Side-chain substitutions in a minibinder against a bacterial oxidoreductase

The target is a bacterial deazaflavin-dependent oxidoreductase of the nitroreductase family.

Target sequence: MPEGSPGDQFLYLTTTGRKTGRPREIEIWFVASGGRYYVLAEHFHAAQWVKNLVRNPRVRVRVGGRTFGASARPLDPARDADAWQTAQRLAREKYGWGDGLPVELILDEASSGGGP

Starting binder: NPSEEEVKRLARRFIRRVERFLFGNLGLNGMRKRQIRRYLKNDLEFFLEGEIDLDEFAKDVESYVLHVLRKNGKEELFDEFLEILEEFLRAVQ

Here is the predicted structure of the unmutated complex.
Amino acid sequence: MPEGSPGDQFLYLTTTGRKTGRPREIEIWFVASGGRYYVLAEHFHAAQWVKNLVRNPRVRVRVGGRTFGASARPLDPARDADAWQTAQRLAREKYGWGDGLPVELILDEASSGGGP
Amino acid sequence: NPSEEEVKRLARRFIRRVERFLFGNLGLNGMRKRQIRRYLKNDLEFFLEGEIDLDEFAKDVESYVLHVLRKNGKEELFDEFLEILEEFLRAVQ
Repeated sequence: MPEGSPGDQFLYLTTTGRKTGRPREIEIWFVASGGRYYVLAEHFHAAQWVKNLVRNPRVRVRVGGRTFGASARPLDPARDADAWQTAQRLAREKYGWGDGLPVELILDEASSGGGP
Repeated sequence: NPSEEEVKRLARRFIRRVERFLFGNLGLNGMRKRQIRRYLKNDLEFFLEGEIDLDEFAKDVESYVLHVLRKNGKEELFDEFLEILEEFLRAVQ
């Protein structure tokens, strides 16, 4: 199974500051579905970390004690209706709240390179 | 004009006052309080680290407070928040 068990409470998301270029890490609730992770923004596109990842979708994800590169994408409620509804439902089930903008996180494959 | 360190101290105090204002006036459960505290902490950190400037920080907090008050049917309290915000802005000028 993917990193970060369903029982973990938090994911740590690092976005690139759109003005400074510096890494900005936040602690956030998350759900997992279909081999992907979702984090939900309560204030939707007003959230600073959402603005960062819209500008630069390359992010870093730390979950379950492991760190991964990832790509991030805010879902569109029309084009991504099924994934949107699923992410919100899972968040309601896990945390009692799901009324946010789902942001899809697709973790990079482990990059442990070649053998000897 | 206040020093950079004084502005940061005032910003931290301002966020604590905003938290007390929201939590003292809204019947929020612990999960909602945690979400709100986390949002405000993130916004503060973005300001302290230079990702957003003072104007952006103030506007983001104002927008978020209005959002929270509306979600809880307490928009009439927004003027009280504005007094807290104006006090902060006067102090950091």

All structures and changes in binding described here are computed predictions, not laboratory measurements.

1. The binder receives Y to L at position 39, I to L at 52 and Y to E at 64. Originally, Y39 hydrogen-bonds to target H43, I52 touches target Q48, and Y64 hydrogen-bonds to target E42. The calculation strongly disfavors the variant, leaving the starting design as the incumbent. L52 keeps its contact, but both tyrosine hydrogen bonds vanish, and E64 may repel target E42.

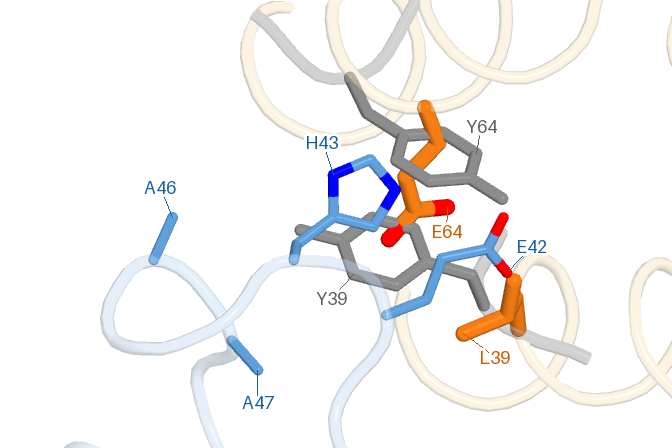
Y to E at position 64 and Y to L at 39 near target E42, H43 and A47, with old side chains gray, new ones orange and target residues blue. In every panel, a dashed line is a polar contact in that particular model; the discussion ignores those that don't recur across predictions.

2. This trial combines F to M at position 46, E to Q at 51 and Y to W at 64. F46 lies against target R24, Q48 and W49, E51 hydrogen-bonds to the target backbone from R18 to T20, and Y64 meets target E42 and H43. The predicted effect is negative. Packing against target W49 disappears, as do hydrogen bonds to target E42 and the backbone of K19 and T20. New contacts elsewhere apparently cannot compensate.

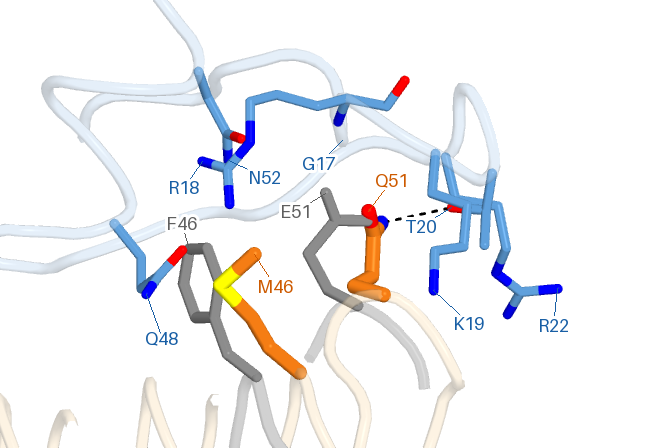
E to Q at position 51 and F to M at 46, with target G17 through T20 and Q48.

3. The substitutions are M to N at position 31, E to A at 49 and H to R at 67. M31 touches target W29 and Y95, E49 pairs with target R24, and H67 rests against target H43. The variant is predicted to bind better and becomes the incumbent. N31 and R67 hydrogen-bond to the target backbone at Y95 and E42, respectively, and R67 reaches target F44. Together these gains plausibly outweigh the lost salt bridge.

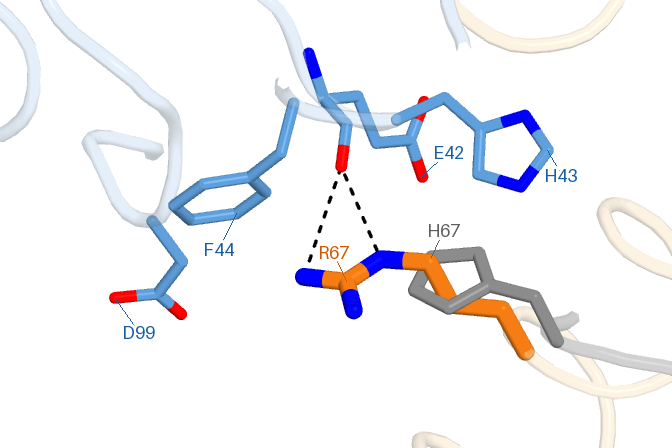
H to R at position 67, with target E42, H43, F44 and D99.

4. Q to N at position 35 shortens a side chain lying against target W29 and W97. The calculation disfavors it. N35 gains a hydrogen bond to target E42 but loses target W97, suggesting that reaching both tryptophans matters more.

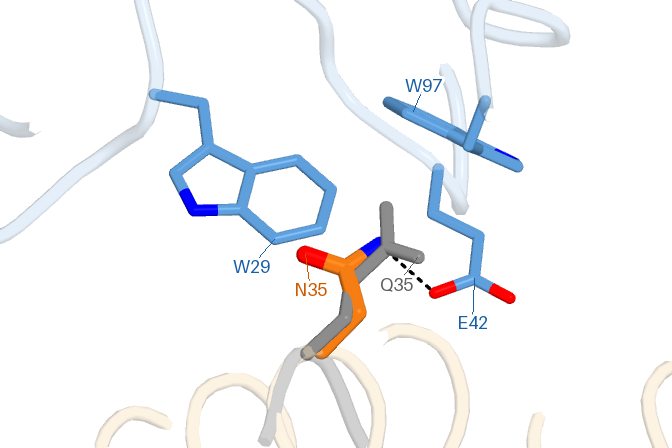
Q to N at position 35, with target W29, E42 and W97.

5. D to S at position 60 alters a residue that only grazes target H43, A46 and Q48. Predicted binding is essentially unchanged, and the incumbent stays. S60 is equally peripheral, which may explain the tolerance.

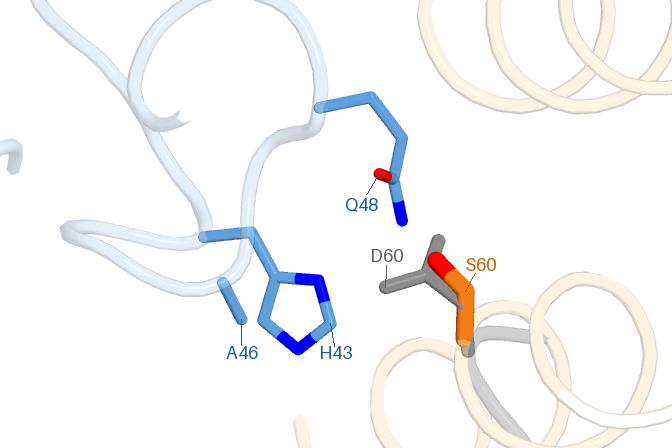
D to S at position 60, near target H43, A46 and Q48.

6. F to L at position 46 replaces the ring that meets target R24, Q48 and W49. The predicted effect is strongly negative. Leucine, like methionine earlier, misses target W49, so the ring's reach and flat surface probably matter beyond hydrophobicity alone.

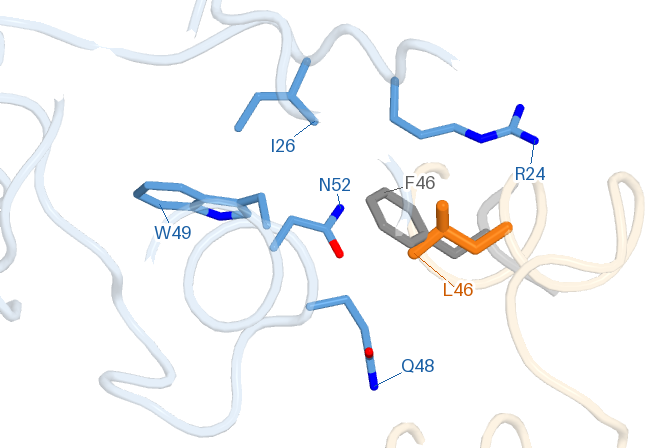
F to L at position 46, with target R24, Q48 and W49.

7. The binder takes Q to Y at position 35, Y to F at 39 and 64, and E to K at 51. Q35 touches target W29 and W97, the tyrosines hydrogen-bond to target H43 and E42, and E51 holds the target's R18 to T20 loop. The variant is predicted to bind far worse and cannot be placed reliably. Lost hydroxyls and a charge reversal beside a basic loop are possible causes.

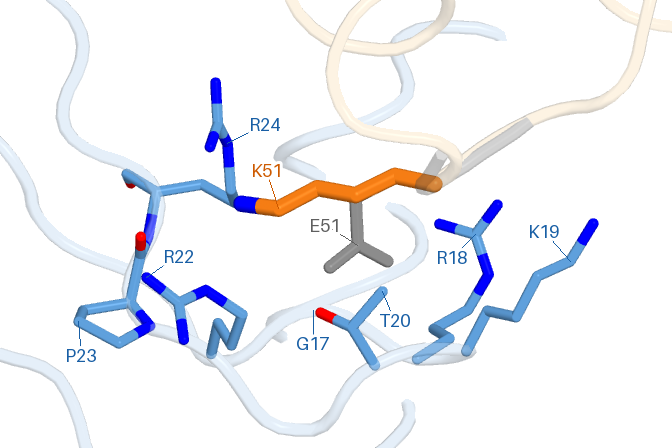
E to K at position 51, overlaid on the incumbent's pose, with target G17 through T20 and R24.

8. Q to F at position 35 replaces the amide beside target W29 and W97 with a ring. It is strongly disfavored by the calculation. F35 touches both tryptophans, so the contacts do not explain the result; the rigid ring may fit poorly.

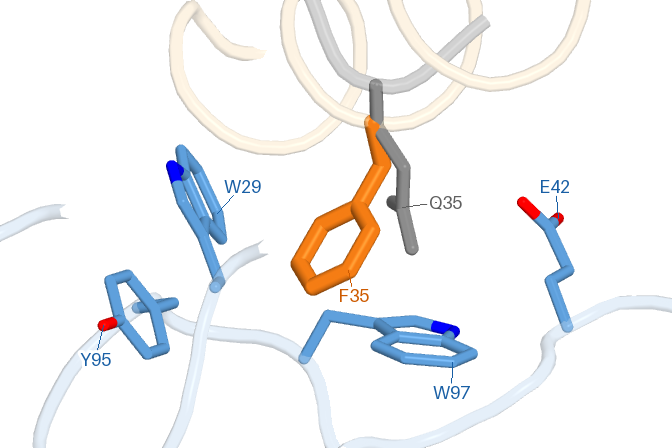
Q to F at position 35, with target W29, Y95 and W97.

9. D to E at position 53 lengthens a loop residue that brushes target K19. The predicted effect is neutral, so D53 stays. E53 forms a salt bridge with target K19 while binder E56 switches from that lysine to target K51, apparently an even exchange.

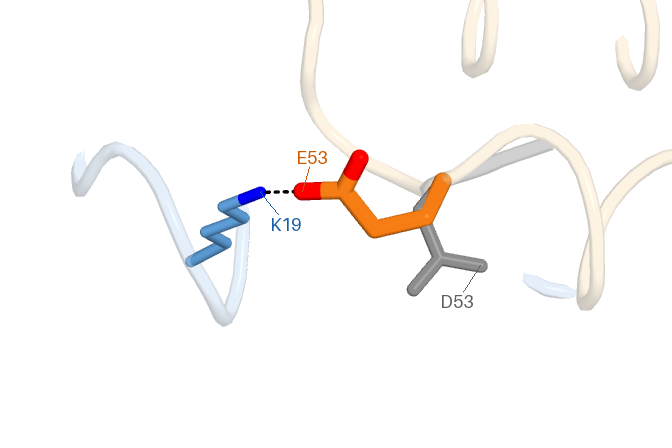
D to E at position 53, beside target K19.

10. R to Y at position 34 changes a residue of the binder's second helix that has no consistent target contact. The calculation favors it, and it joins the incumbent. Y34 lies against target F10 and W29 and hydrogen-bonds to target E27. Tyrosine probably suits this aromatic patch with its polar edge.

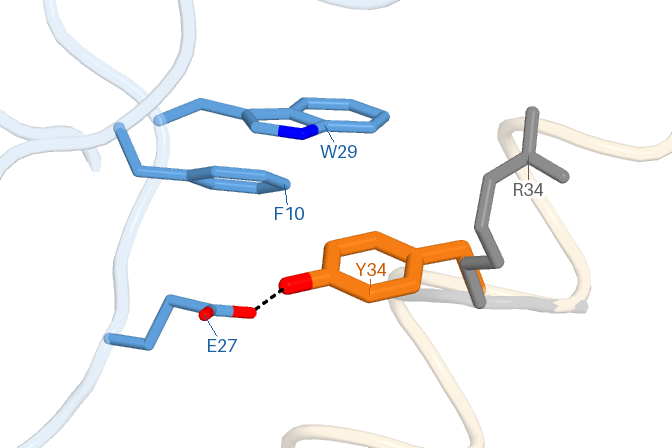
R to Y at position 34, with target F10, E27 and W29.

11. Next come D to G at position 53, D to L at 60 and R to F at 67. Both aspartates are peripheral, whereas R67 engages target F44 and the backbone of target E42. The predicted effect is strongly negative. L60 meets target Q48 and F67 touches target E42, but arginine's hydrogen bond and its contact with target F44 are gone, which may contribute.

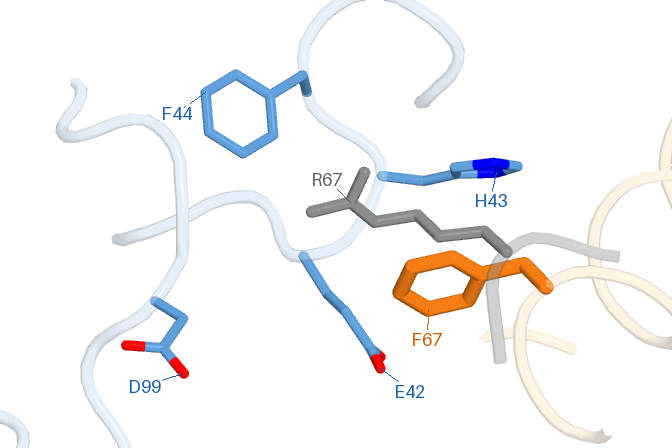
R to F at position 67, with target E42, H43 and F44.

12. This trial makes Y to S at position 34, Y to L at 39 and E to G at 51. The old residues hydrogen-bond to target E27, H43 and T20, respectively. The calculation strongly disfavors the set and finds no dependable binding arrangement, perhaps because separate anchors are removed together.

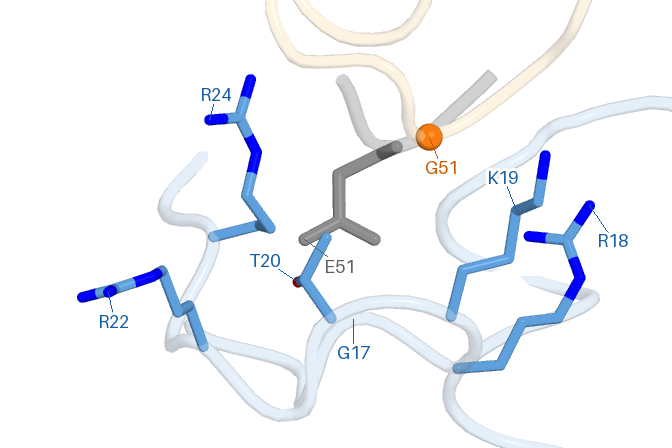
E to G at position 51, with target G17 through T20 and R24.

13. The substitutions are R to Q at position 32, E to A at 51 and D to T at 60. R32 pairs with target E42, E51 hydrogen-bonds to target T20, and D60 is peripheral. Predicted binding is far worse, and the binder's placement is uncertain. Since position 60 tolerates serine, the other two changes are likelier causes.

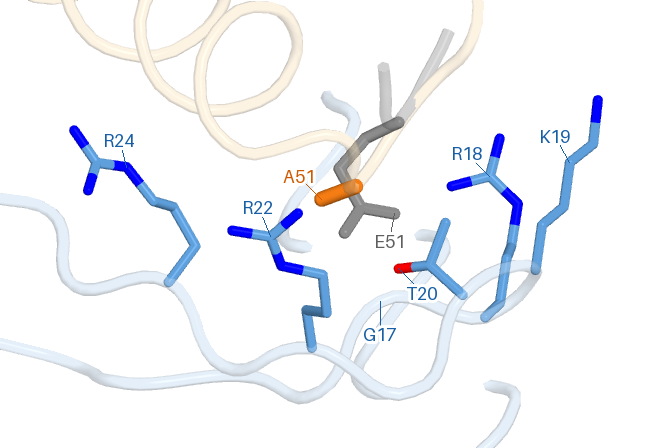
E to A at position 51, with target G17 through T20 and R24.

14. R to Q at position 32 now accompanies Q to F at 35 and E to Q at 45. R32 pairs with target E42, Q35 meets target W29 and W97, and E45 skims target R24. The predicted effect is strongly negative. F35 keeps both tryptophan contacts, while Q32 loses the salt bridge. Because F35 is strongly disfavored alone, the bridge's value remains unresolved.

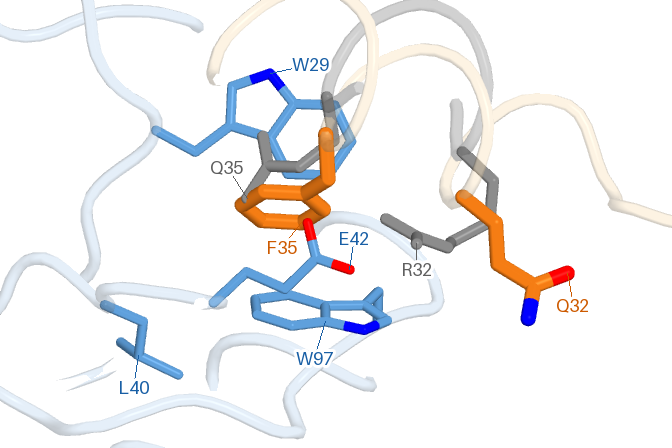
Q to F at position 35 and R to Q at 32, with target W29, E42 and W97.

15. Y to R at position 64 replaces a ring that rests against target E42 and H43 and hydrogen-bonds to the former. The variant is predicted to bind far worse. R64 forms a salt bridge with target E42, but binder Y39 loses its hold on target H43 and A47. Y64 may therefore help position the other tyrosine.

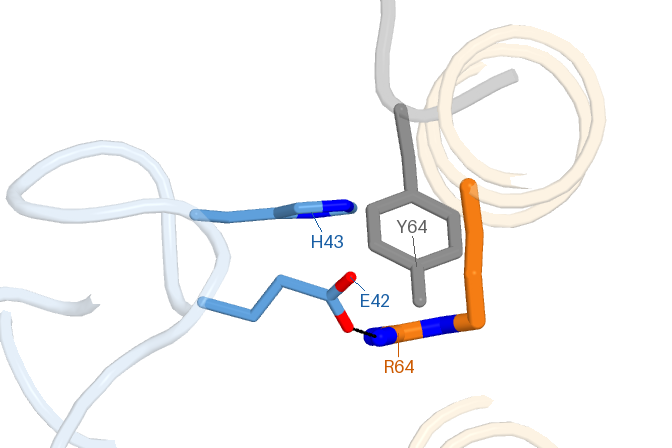
Y to R at position 64, with target E42 and H43.

16. The binder receives N to Y at position 31, S to L at 63 and R to V at 67. N31 and R67 hydrogen-bond to the target backbone, while S63 grazes target H43. The calculation strongly disfavors the combination. Y31 touches target W29, and L63 and V67 touch target H43. This packing seems insufficient to replace both hydrogen bonds and a lost salt bridge from binder K71 to target D99.

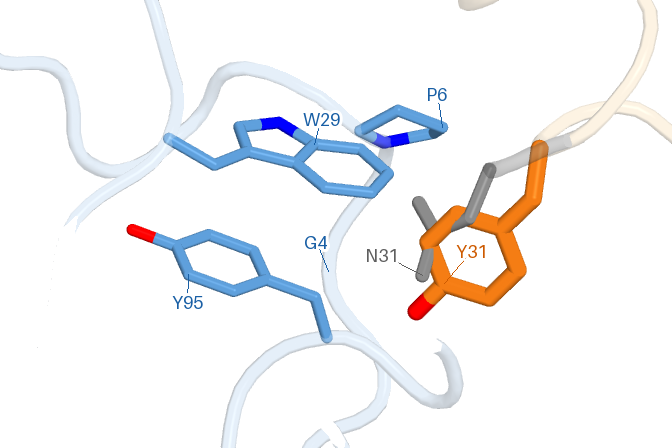
N to Y at position 31, with target W29 and Y95.

17. This trial joins V to S at position 18, Q to L at 35, D to S at 43 and N to E at 72. Q35 meets target W29 and W97, D43 brushes target Q48, and the others make no lasting contact. The predicted effect is positive, and all four enter the incumbent. Only L35 consistently touches the target, at the same tryptophans. It plausibly offers nonpolar surface without phenylalanine's bulk, although its contribution is not isolated.

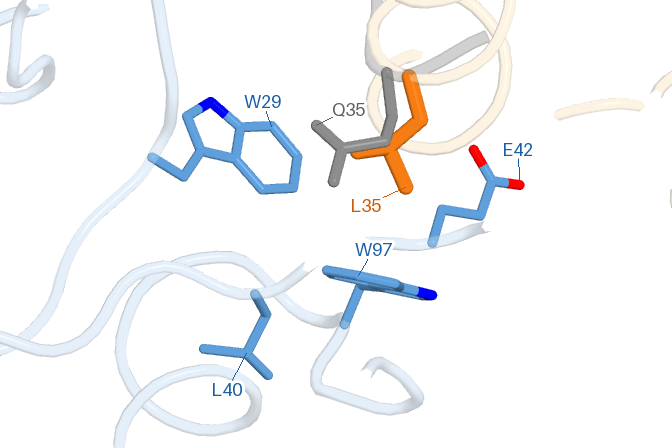
Q to L at position 35, with target W29, L40 and W97.

18. R to K at position 38 changes the salt-bridge partner of target E27. The calculation shows no clear preference, so R38 stays. K38 still touches that glutamate without the bridge, suggesting that the bridge itself adds little.

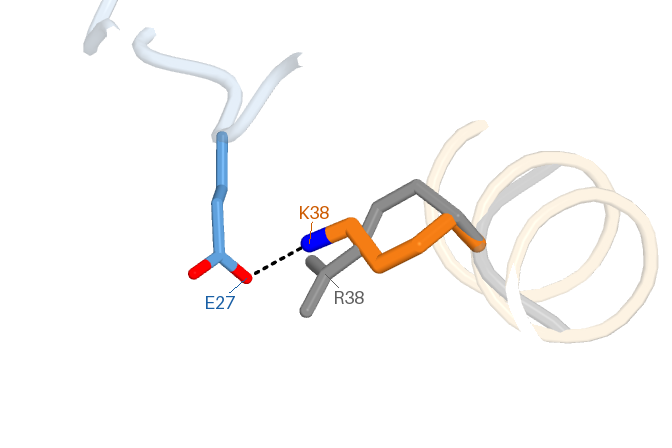
R to K at position 38, beside target E27.

19. The substitutions are Y to R at position 34, E to V at 51, R to H at 67 and V to T at 68. Y34 engages target F10, E27 and W29, E51 holds the target loop, R67 touches target H43 and F44, and V68 skims target E42. The variant is predicted to bind far worse. H67 hydrogen-bonds to the backbone of target E42, but R34 retains only target W29, V51 only target R24, and binder R38 loses target E27. These losses probably act together.

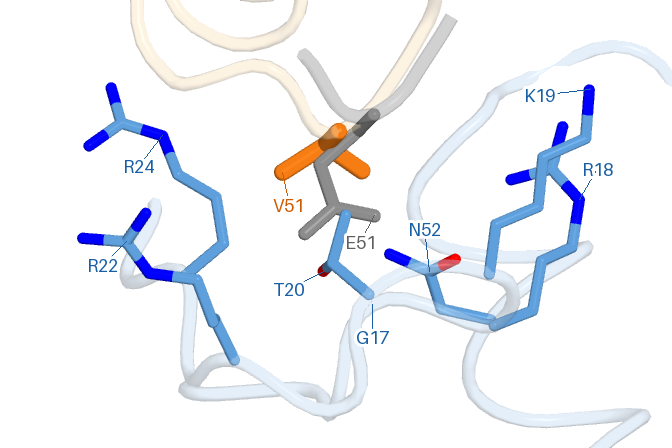
E to V at position 51, with target G17 through T20 and R24.

The best design is that of trial 17, which also carries the substitutions from trials 3 and 10. It is predicted to bind far better than the starting binder, with a confidently modelled interface.

Final binder: NPSEEEVKRLARRFIRRSERFLFGNLGLNGNRKYLIRRYLKNSLEFFLAGEIDLDEFAKDVESYVLRVLRKEGKEELFDEFLEILEEFLRAVQ

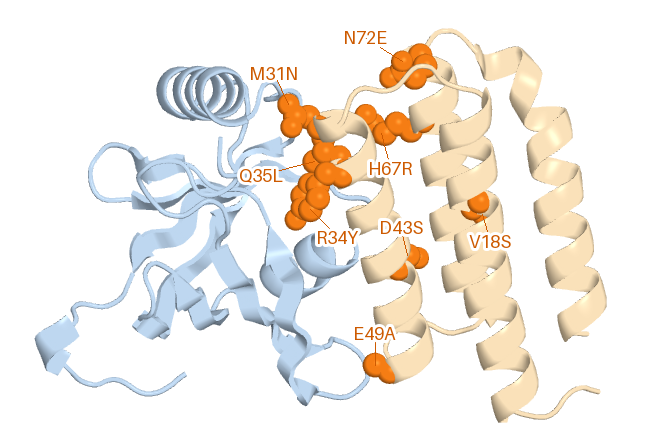
The final complex, with the target pale blue, the binder pale orange and side chains that differ from the start as orange spheres.

Against the target's aromatic patch of F10, W29, Y95 and W97, the predictions favor tyrosine at binder position 34 and a medium-sized side chain such as leucine at 35. Elsewhere on the binder they favor phenylalanine at 46 to reach target W49, and tyrosine at 64 beside target E42 and H43. Combined substitutions also support tyrosine at 39, glutamate at 51 against the target's R18 to T20 backbone, and polar asparagine at 31 and arginine at 67. Binder positions 38, 53 and 60 tolerate modest changes.

The predictions argue against asparagine or phenylalanine at 35, leucine at 46 and charged residues at 64, and against trading hydrogen bonds to the target backbone for nonpolar packing alone.